# A nanobody interface with ribosome-binding factor A

The starting design was a 118-residue nanobody modelled against ribosome-binding factor A from an FCB group bacterium.

Target sequence: MTEHDLPKVKDVIEQTLRERCGDVFELIAVRPDFDQYGDEILVIKAIFNEDRLGAQRTSGLIRHLRPKLAEVGTEAFPIISFIAKSELRDRDLEAFRSY

Starting nanobody: EVQLQESGGGLVQAGGSLRLSCAASGSLSNFDIIGWYRQAPGKQREVVAVIIGRSALYYVDSVKGRFTISRDNAKNTVYLQMNSLKPEDTAVYYCNVLRLLGPNYDEWGKGTLVTVSS

Numbering runs sequentially along each chain, not by an antibody scheme. The nanobody's CDR1 and CDR2 lay against a target strand at Glu26 and Leu27, while its CDR3 and framework met a target helix carrying Leu93, Phe96 and Arg97. All structures and outcomes here were computed, and none was confirmed by experiment. Each candidate was made from the best design so far and compared with it.

## CDR2 and the CDR3 loop

The first swap, G53L, replaced a CDR2 glycine that grazed the target's Glu26. The binder bearing it was predicted to stick far worse, and it had no reliable modelled position. This loop may need the small size or backbone freedom of glycine.

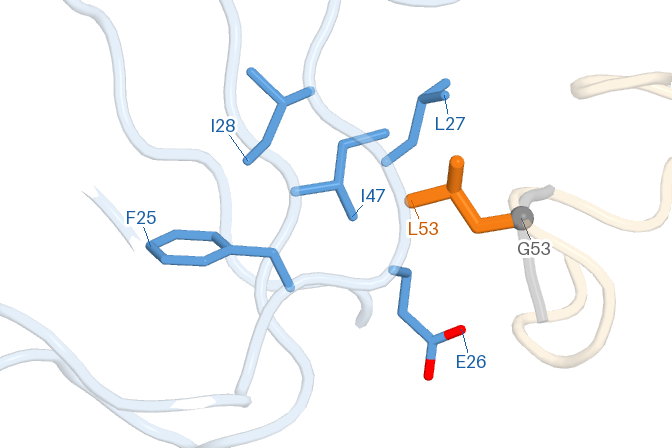
G53L laid onto the earlier pose near target Glu26 and Leu27, with the old side chain gray, the new one orange and target residues blue. The close-ups each come from a single predicted structure, whose polar contacts are dashed; the discussion ignores those that don't recur across predictions.

N104Y replaced a CDR3 asparagine that hydrogen-bonded to the backbone of target Phe96, Arg97 and Tyr99. The change decreased predicted affinity. Tyrosine still rested against Tyr99 but made none of those bonds, suggesting that packing could not substitute for them.

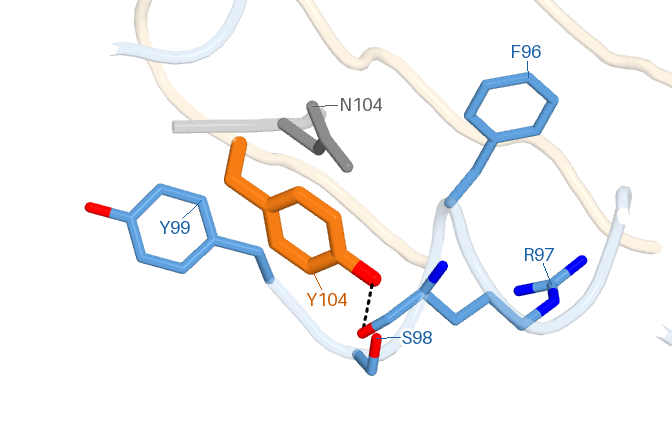
N104Y with target Phe96, Arg97 and Tyr99.

R54G removed a CDR2 arginine that formed a salt bridge with target Asp23 and a backbone hydrogen bond to Glu26. Predicted binding suffered. Glycine held neither contact, and the binder shifted, gaining contacts with target Lys85 and Ala29 but losing some with Leu93 and Phe96. Arginine probably helped hold the loop in place.

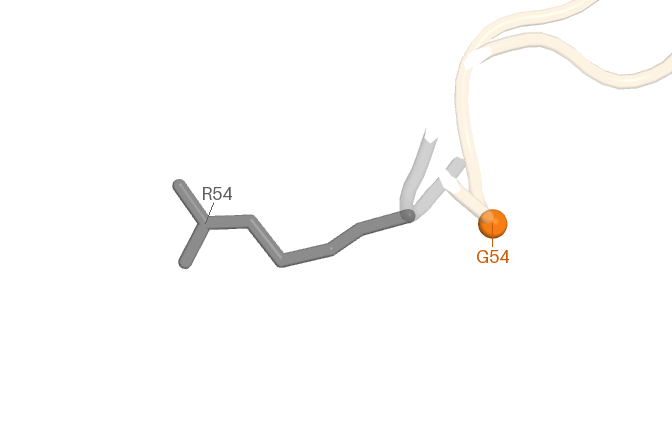
R54G, with the old binder laid onto the new pose.

A56L enlarged a CDR2 alanine lying against target Glu26 and Lys85. With this swap, modelled binding got better, and it was carried forward. Leucine touched the same two residues, probably covering more of the nonpolar stems of their charged side chains.

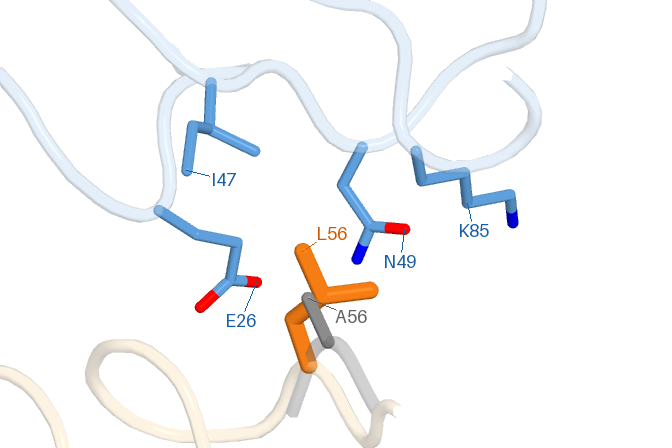
A56L with target Glu26, Ile47, Asn49 and Lys85.

## Around target Leu27, Phe96 and Arg97

I33Y replaced a CDR1 isoleucine nestled against target Leu27 and Phe96. For this variant, predicted affinity fell. Tyrosine hydrogen-bonded to the target's Leu93 backbone and packed against Leu93, Phe96 and Arg97, but left Leu27. A compact aliphatic side chain may fit this hydrophobic patch better.

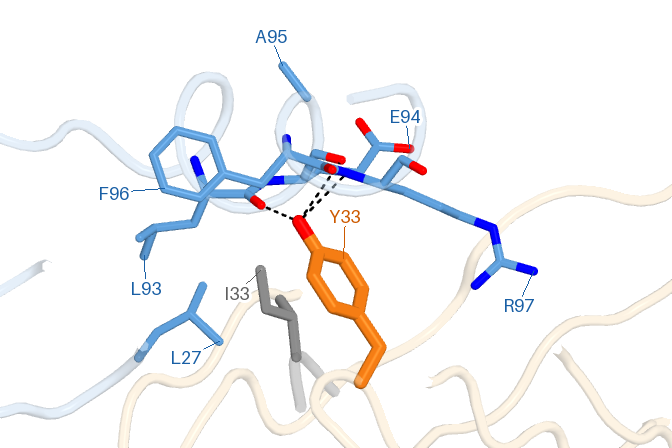
I33Y with target Leu27, Leu93, Phe96 and Arg97.

L100S altered a CDR3 leucine that also covered target Leu27 and Phe96 and made a backbone hydrogen bond to Lys10. Its predicted effect was to reduce binding. Serine only brushed the target and lost that bond; it was probably too small and polar for the patch.

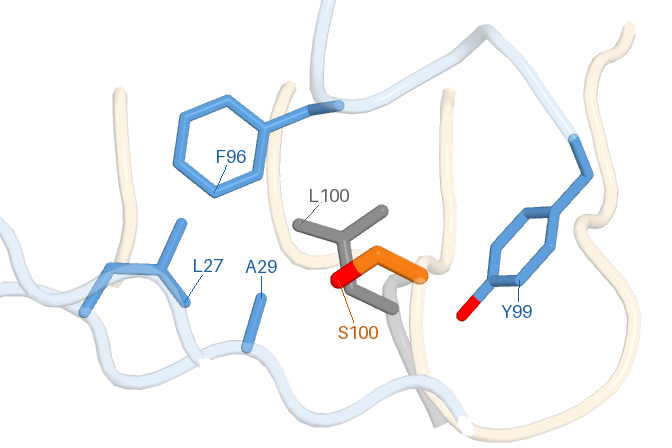
L100S with target Leu27, Ala29, Phe96 and Tyr99.

D106P removed a CDR3 aspartate salt-bridged to target Arg97. The resulting binder was expected to stick less well. Proline scarcely reached Arg97, and binder Ile33 and Ile52 came away from target Leu27. Both the lost charge pair and a constrained backbone could have contributed.

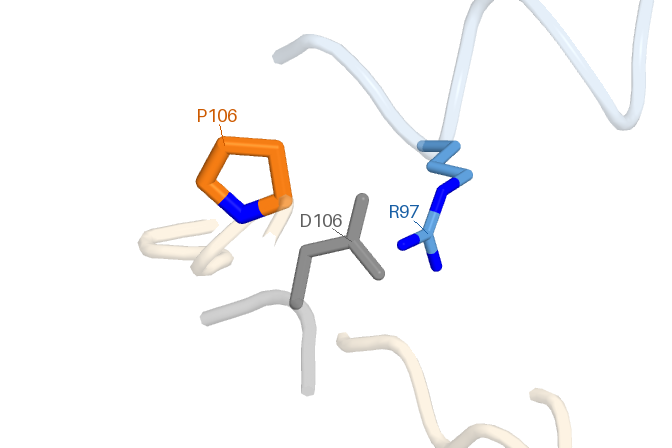
D106P near target Arg97, with the old binder laid onto the new pose.

D32F replaced a CDR1 aspartate resting on target Leu27. The change sharply decreased predicted affinity, leaving no dependable placement for the binder. Phenylalanine might seem a natural partner for leucine, but the ring may have lacked room.

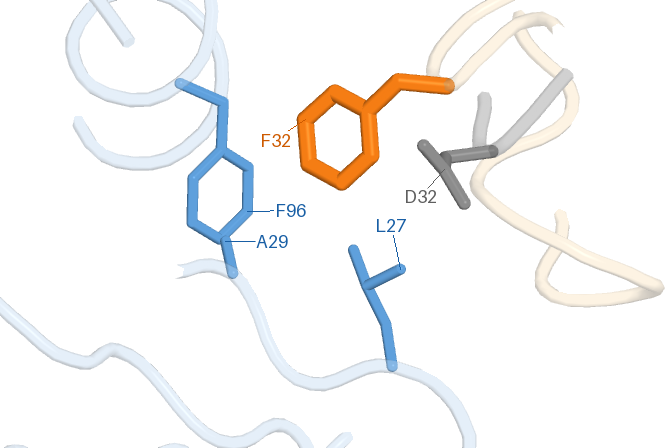
D32F with target Leu27, Ala29 and Phe96.

## The CDR2 flank and the Arg97 salt bridge

Y58A truncated a CDR2 tyrosine that hydrogen-bonded to target Asp90 and lay against Leu88, Arg89 and Leu93. Predicted binding improved, and the swap was kept alongside A56L. Alanine retained only the Leu93 contact, but binder Val47 gained packing on target Leu93 and a backbone hydrogen bond to Glu94, while binder Ile52 reached target Glu26. Removing the ring may have let the surfaces settle together more favorably.

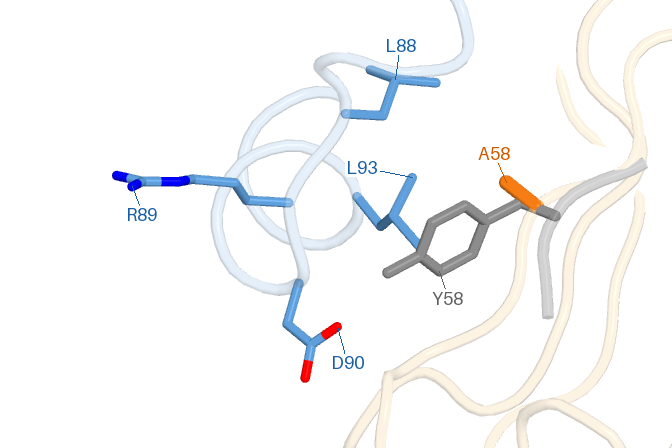
Y58A with target Leu88, Arg89, Asp90 and Leu93.

L57P changed a CDR2 leucine with no lasting target contact. Here, modelled binding got much worse. Proline made no lasting contact either, yet hydrogen bonds from binder Ser55 to target Glu26 and binder Tyr37 to target Arg97 disappeared. Proline lacks a backbone NH and may have distorted the strand supporting CDR2.

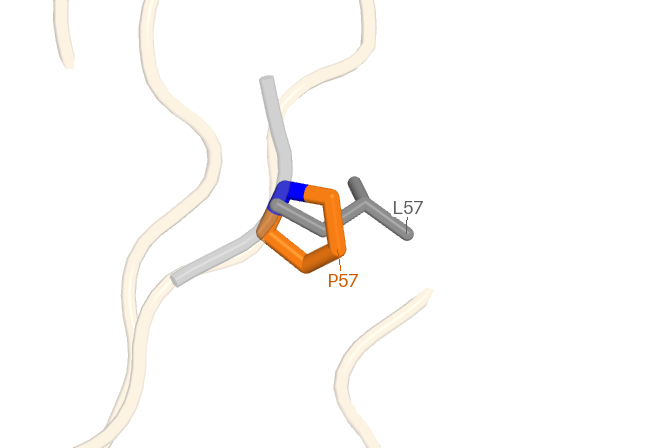
L57P in the binder's CDR2.

D106E lengthened the aspartate paired with target Arg97 by one methylene. For this variant, predicted affinity fell. The salt bridge survived, but binder Tyr37 and Asn96 lost their hydrogen bonds to Arg97. The shorter acid apparently held the arginine where all three partners could reach it.

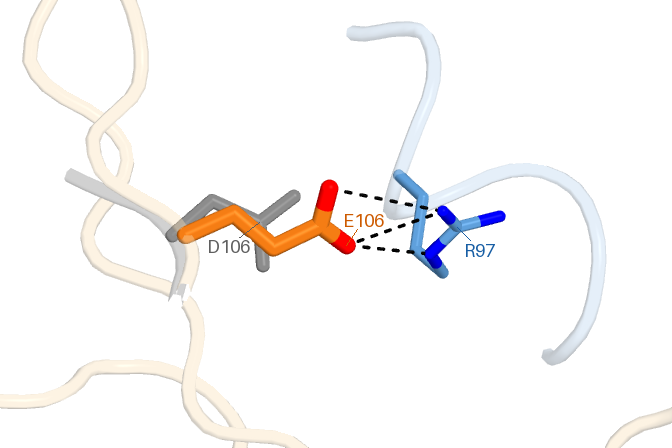
D106E with target Arg97.

G53T and L56N together replaced the glycine near target Glu26 and the leucine against Glu26 and Lys85. Their predicted effect was to reduce binding greatly, and no trustworthy pose emerged. The result agreed with a need for glycine at position 53, although the loss of leucine could also have been responsible.

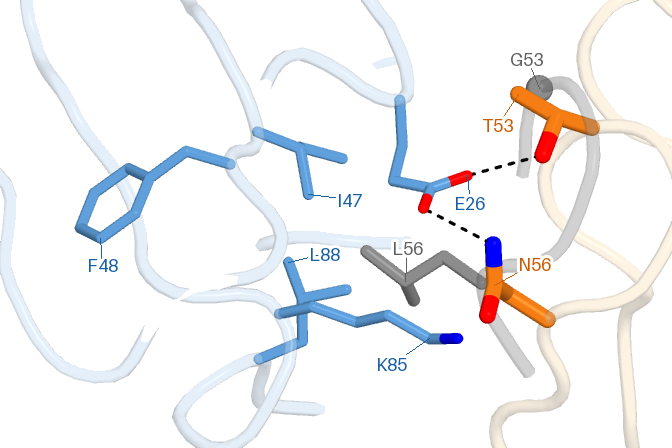
G53T and L56N with target Glu26, Ile47, Lys85 and Leu88.

## CDR3 and the two ends of the target chain

V50A and P103T changed a CDR2 valine and a CDR3 proline that only skimmed target Leu93 and Glu3, respectively. The binder bearing both was predicted to stick far worse. Threonine hydrogen-bonded to Glu3, but binder Val47 lost its bond to target Glu94 and binder Ala58 left target Leu93. The gain from Y58A may have been undone, though neither swap could be singled out.

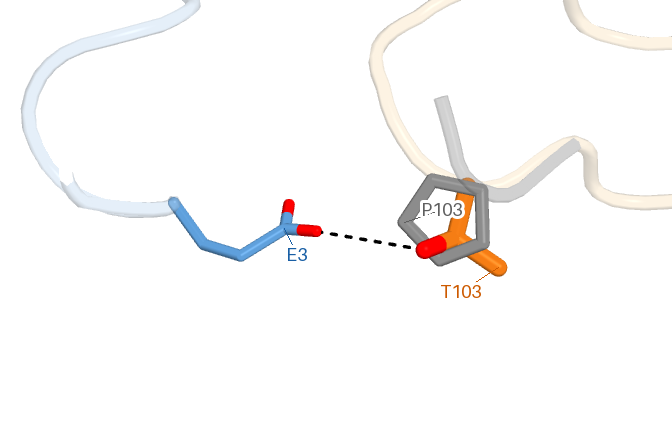
P103T near target Glu3, with the old binder laid onto the new pose.

L101F replaced a CDR3 leucine that had no persistent target contact. The change greatly decreased predicted affinity. Phenylalanine packed against target Leu6, Pro7 and Lys10, while binder Ile52 lost touch with target Glu26. These contacts did not explain so large a drop.

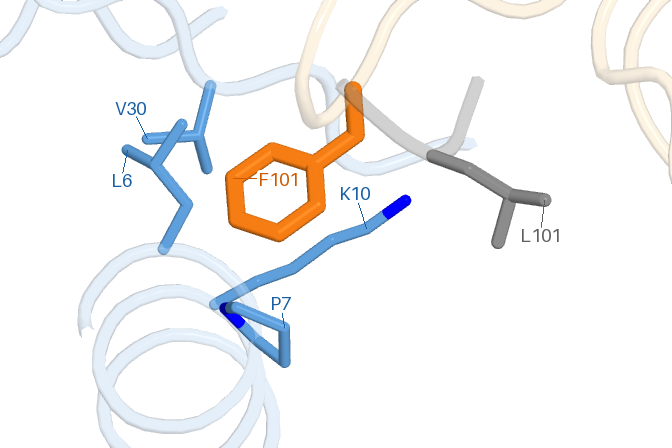
L101F with target Leu6, Pro7, Lys10 and Val30.

P103K and N104R replaced the proline near target Glu3 and the asparagine, which by then only grazed target Arg97 and Tyr99. Predicted binding improved, and both swaps were carried forward. Arginine hydrogen-bonded to the backbone of Arg97 and Tyr99 and packed against Tyr99, whereas lysine made no stable contact. Binder Leu101 also settled against target Lys10 and Glu14, and binder Gly102 gained a backbone bond to Lys10. Arginine's reach offered a plausible explanation, but losing the proline could also have reshaped the loop.

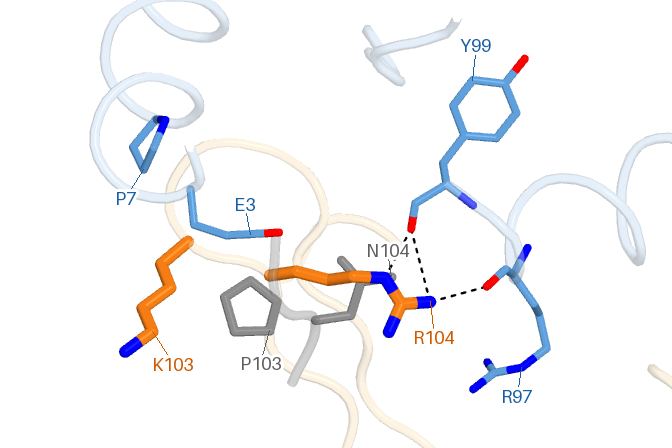
P103K and N104R with target Glu3, Pro7, Arg97 and Tyr99.

I33V and D106R shortened the isoleucine on target Phe96 and reversed the charge paired with target Arg97. With this pair, modelled binding got worse. Valine kept the Phe96 contact, and the new arginine bonded to the target backbone at Phe96, Arg97 and Tyr99. However, the salt bridge and the bonds from binder Tyr37 and Asn96 to Arg97 vanished. Disruption of that network was a likely cause, although valine's share was unknown.

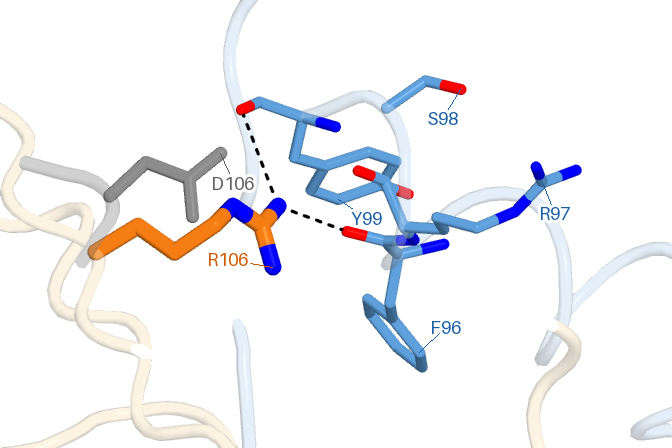
D106R with target Phe96, Arg97 and Tyr99.

## The rim of the interface

S55N and L101Y replaced a serine hydrogen-bonded to target Glu26 and the leucine now against target Lys10 and Glu14. Predicted affinity stayed about level, and the pair was not retained. Asparagine only brushed Glu26, and tyrosine only brushed Lys10. The lost contacts may have been dispensable or offset in some unseen way; an aromatic residue at position 101 was evidently not always costly.

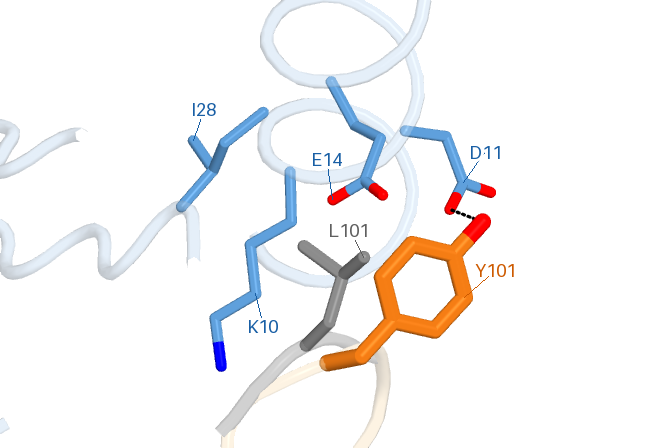
L101Y with target Lys10, Asp11, Glu14 and Ile28.

Y59H changed a CDR2 tyrosine at the fringe of target Asp90 and Leu93. It did essentially nothing to predicted binding and was not kept. Histidine remained equally peripheral, which probably explained the tolerance, although binder Tyr37 lost its bond to target Arg97 and binder Leu101 left target Lys10.

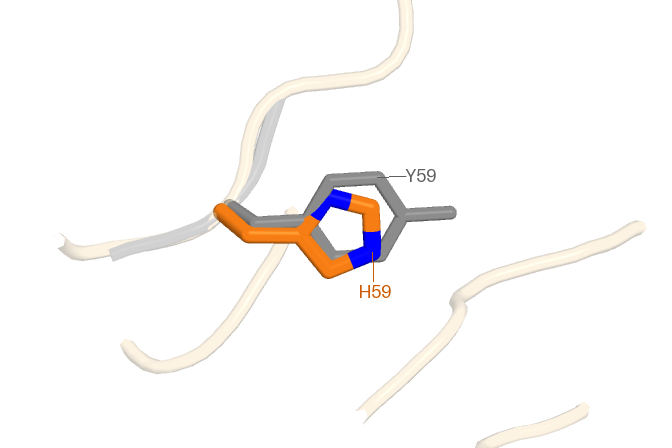
Y59H in the binder's CDR2.

R104T shortened the arginine that bonded to the backbone of target Arg97 and Tyr99. The binder bearing it was predicted to stick far worse. Threonine bonded to the target's Phe96 backbone instead, while binder Leu100 lost its bond to target Lys10 and binder Leu101 left target Glu14. Arginine thus appeared to help brace CDR3 across both ends of the target chain.

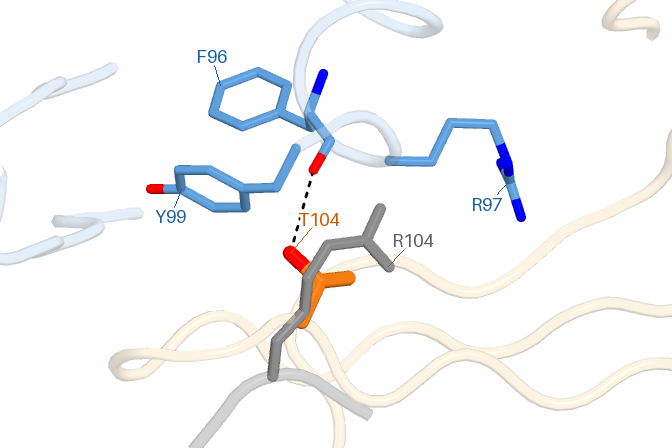
R104T with target Phe96, Arg97 and Tyr99, the old binder laid onto the new pose.

## The interface as a whole

The best design overall carried A56L, Y58A, P103K and N104R. It was predicted to bind far better than the start, with a confidently modelled interface.

Final nanobody: EVQLQESGGGLVQAGGSLRLSCAASGSLSNFDIIGWYRQAPGKQREVVAVIIGRSLLAYVDSVKGRFTISRDNAKNTVYLQMNSLKPEDTAVYYCNVLRLLGKRYDEWGKGTLVTVSS

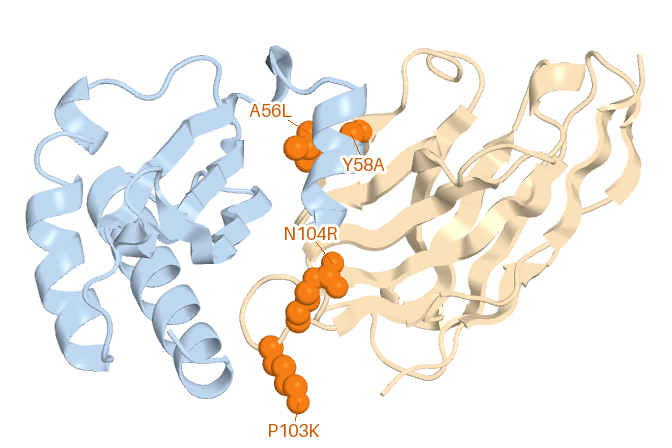
The final complex, with the target pale blue, the binder pale orange and side chains that differ from the start as orange spheres.

The predictions favored a binder that surrounded target Arg97, with the short acid Asp106 supported by Tyr37, Asn96 and Trp108. They also favored a long hydrogen-bond donor at binder position 104, such as arginine, to reach the target backbone at Arg97 and Tyr99. Around target Leu27, Phe96 and Tyr99, the aliphatic binder residues Ile33 and Leu100 were preferred over the alternatives tried.

Along the target's Glu26 strand, the models favored a CDR2 with Gly53, Arg54 and a leucine at 56 covering target Glu26 and Lys85. Beside target Leu93, they preferred a small residue at binder position 58.

The predictions argued against bulky side chains at binder positions 32, 33 and 53, proline at 57 or 106, a longer acid at 106, and tyrosine or threonine at 104. New contacts at a swapped residue were often a poor trade when established ones elsewhere were lost.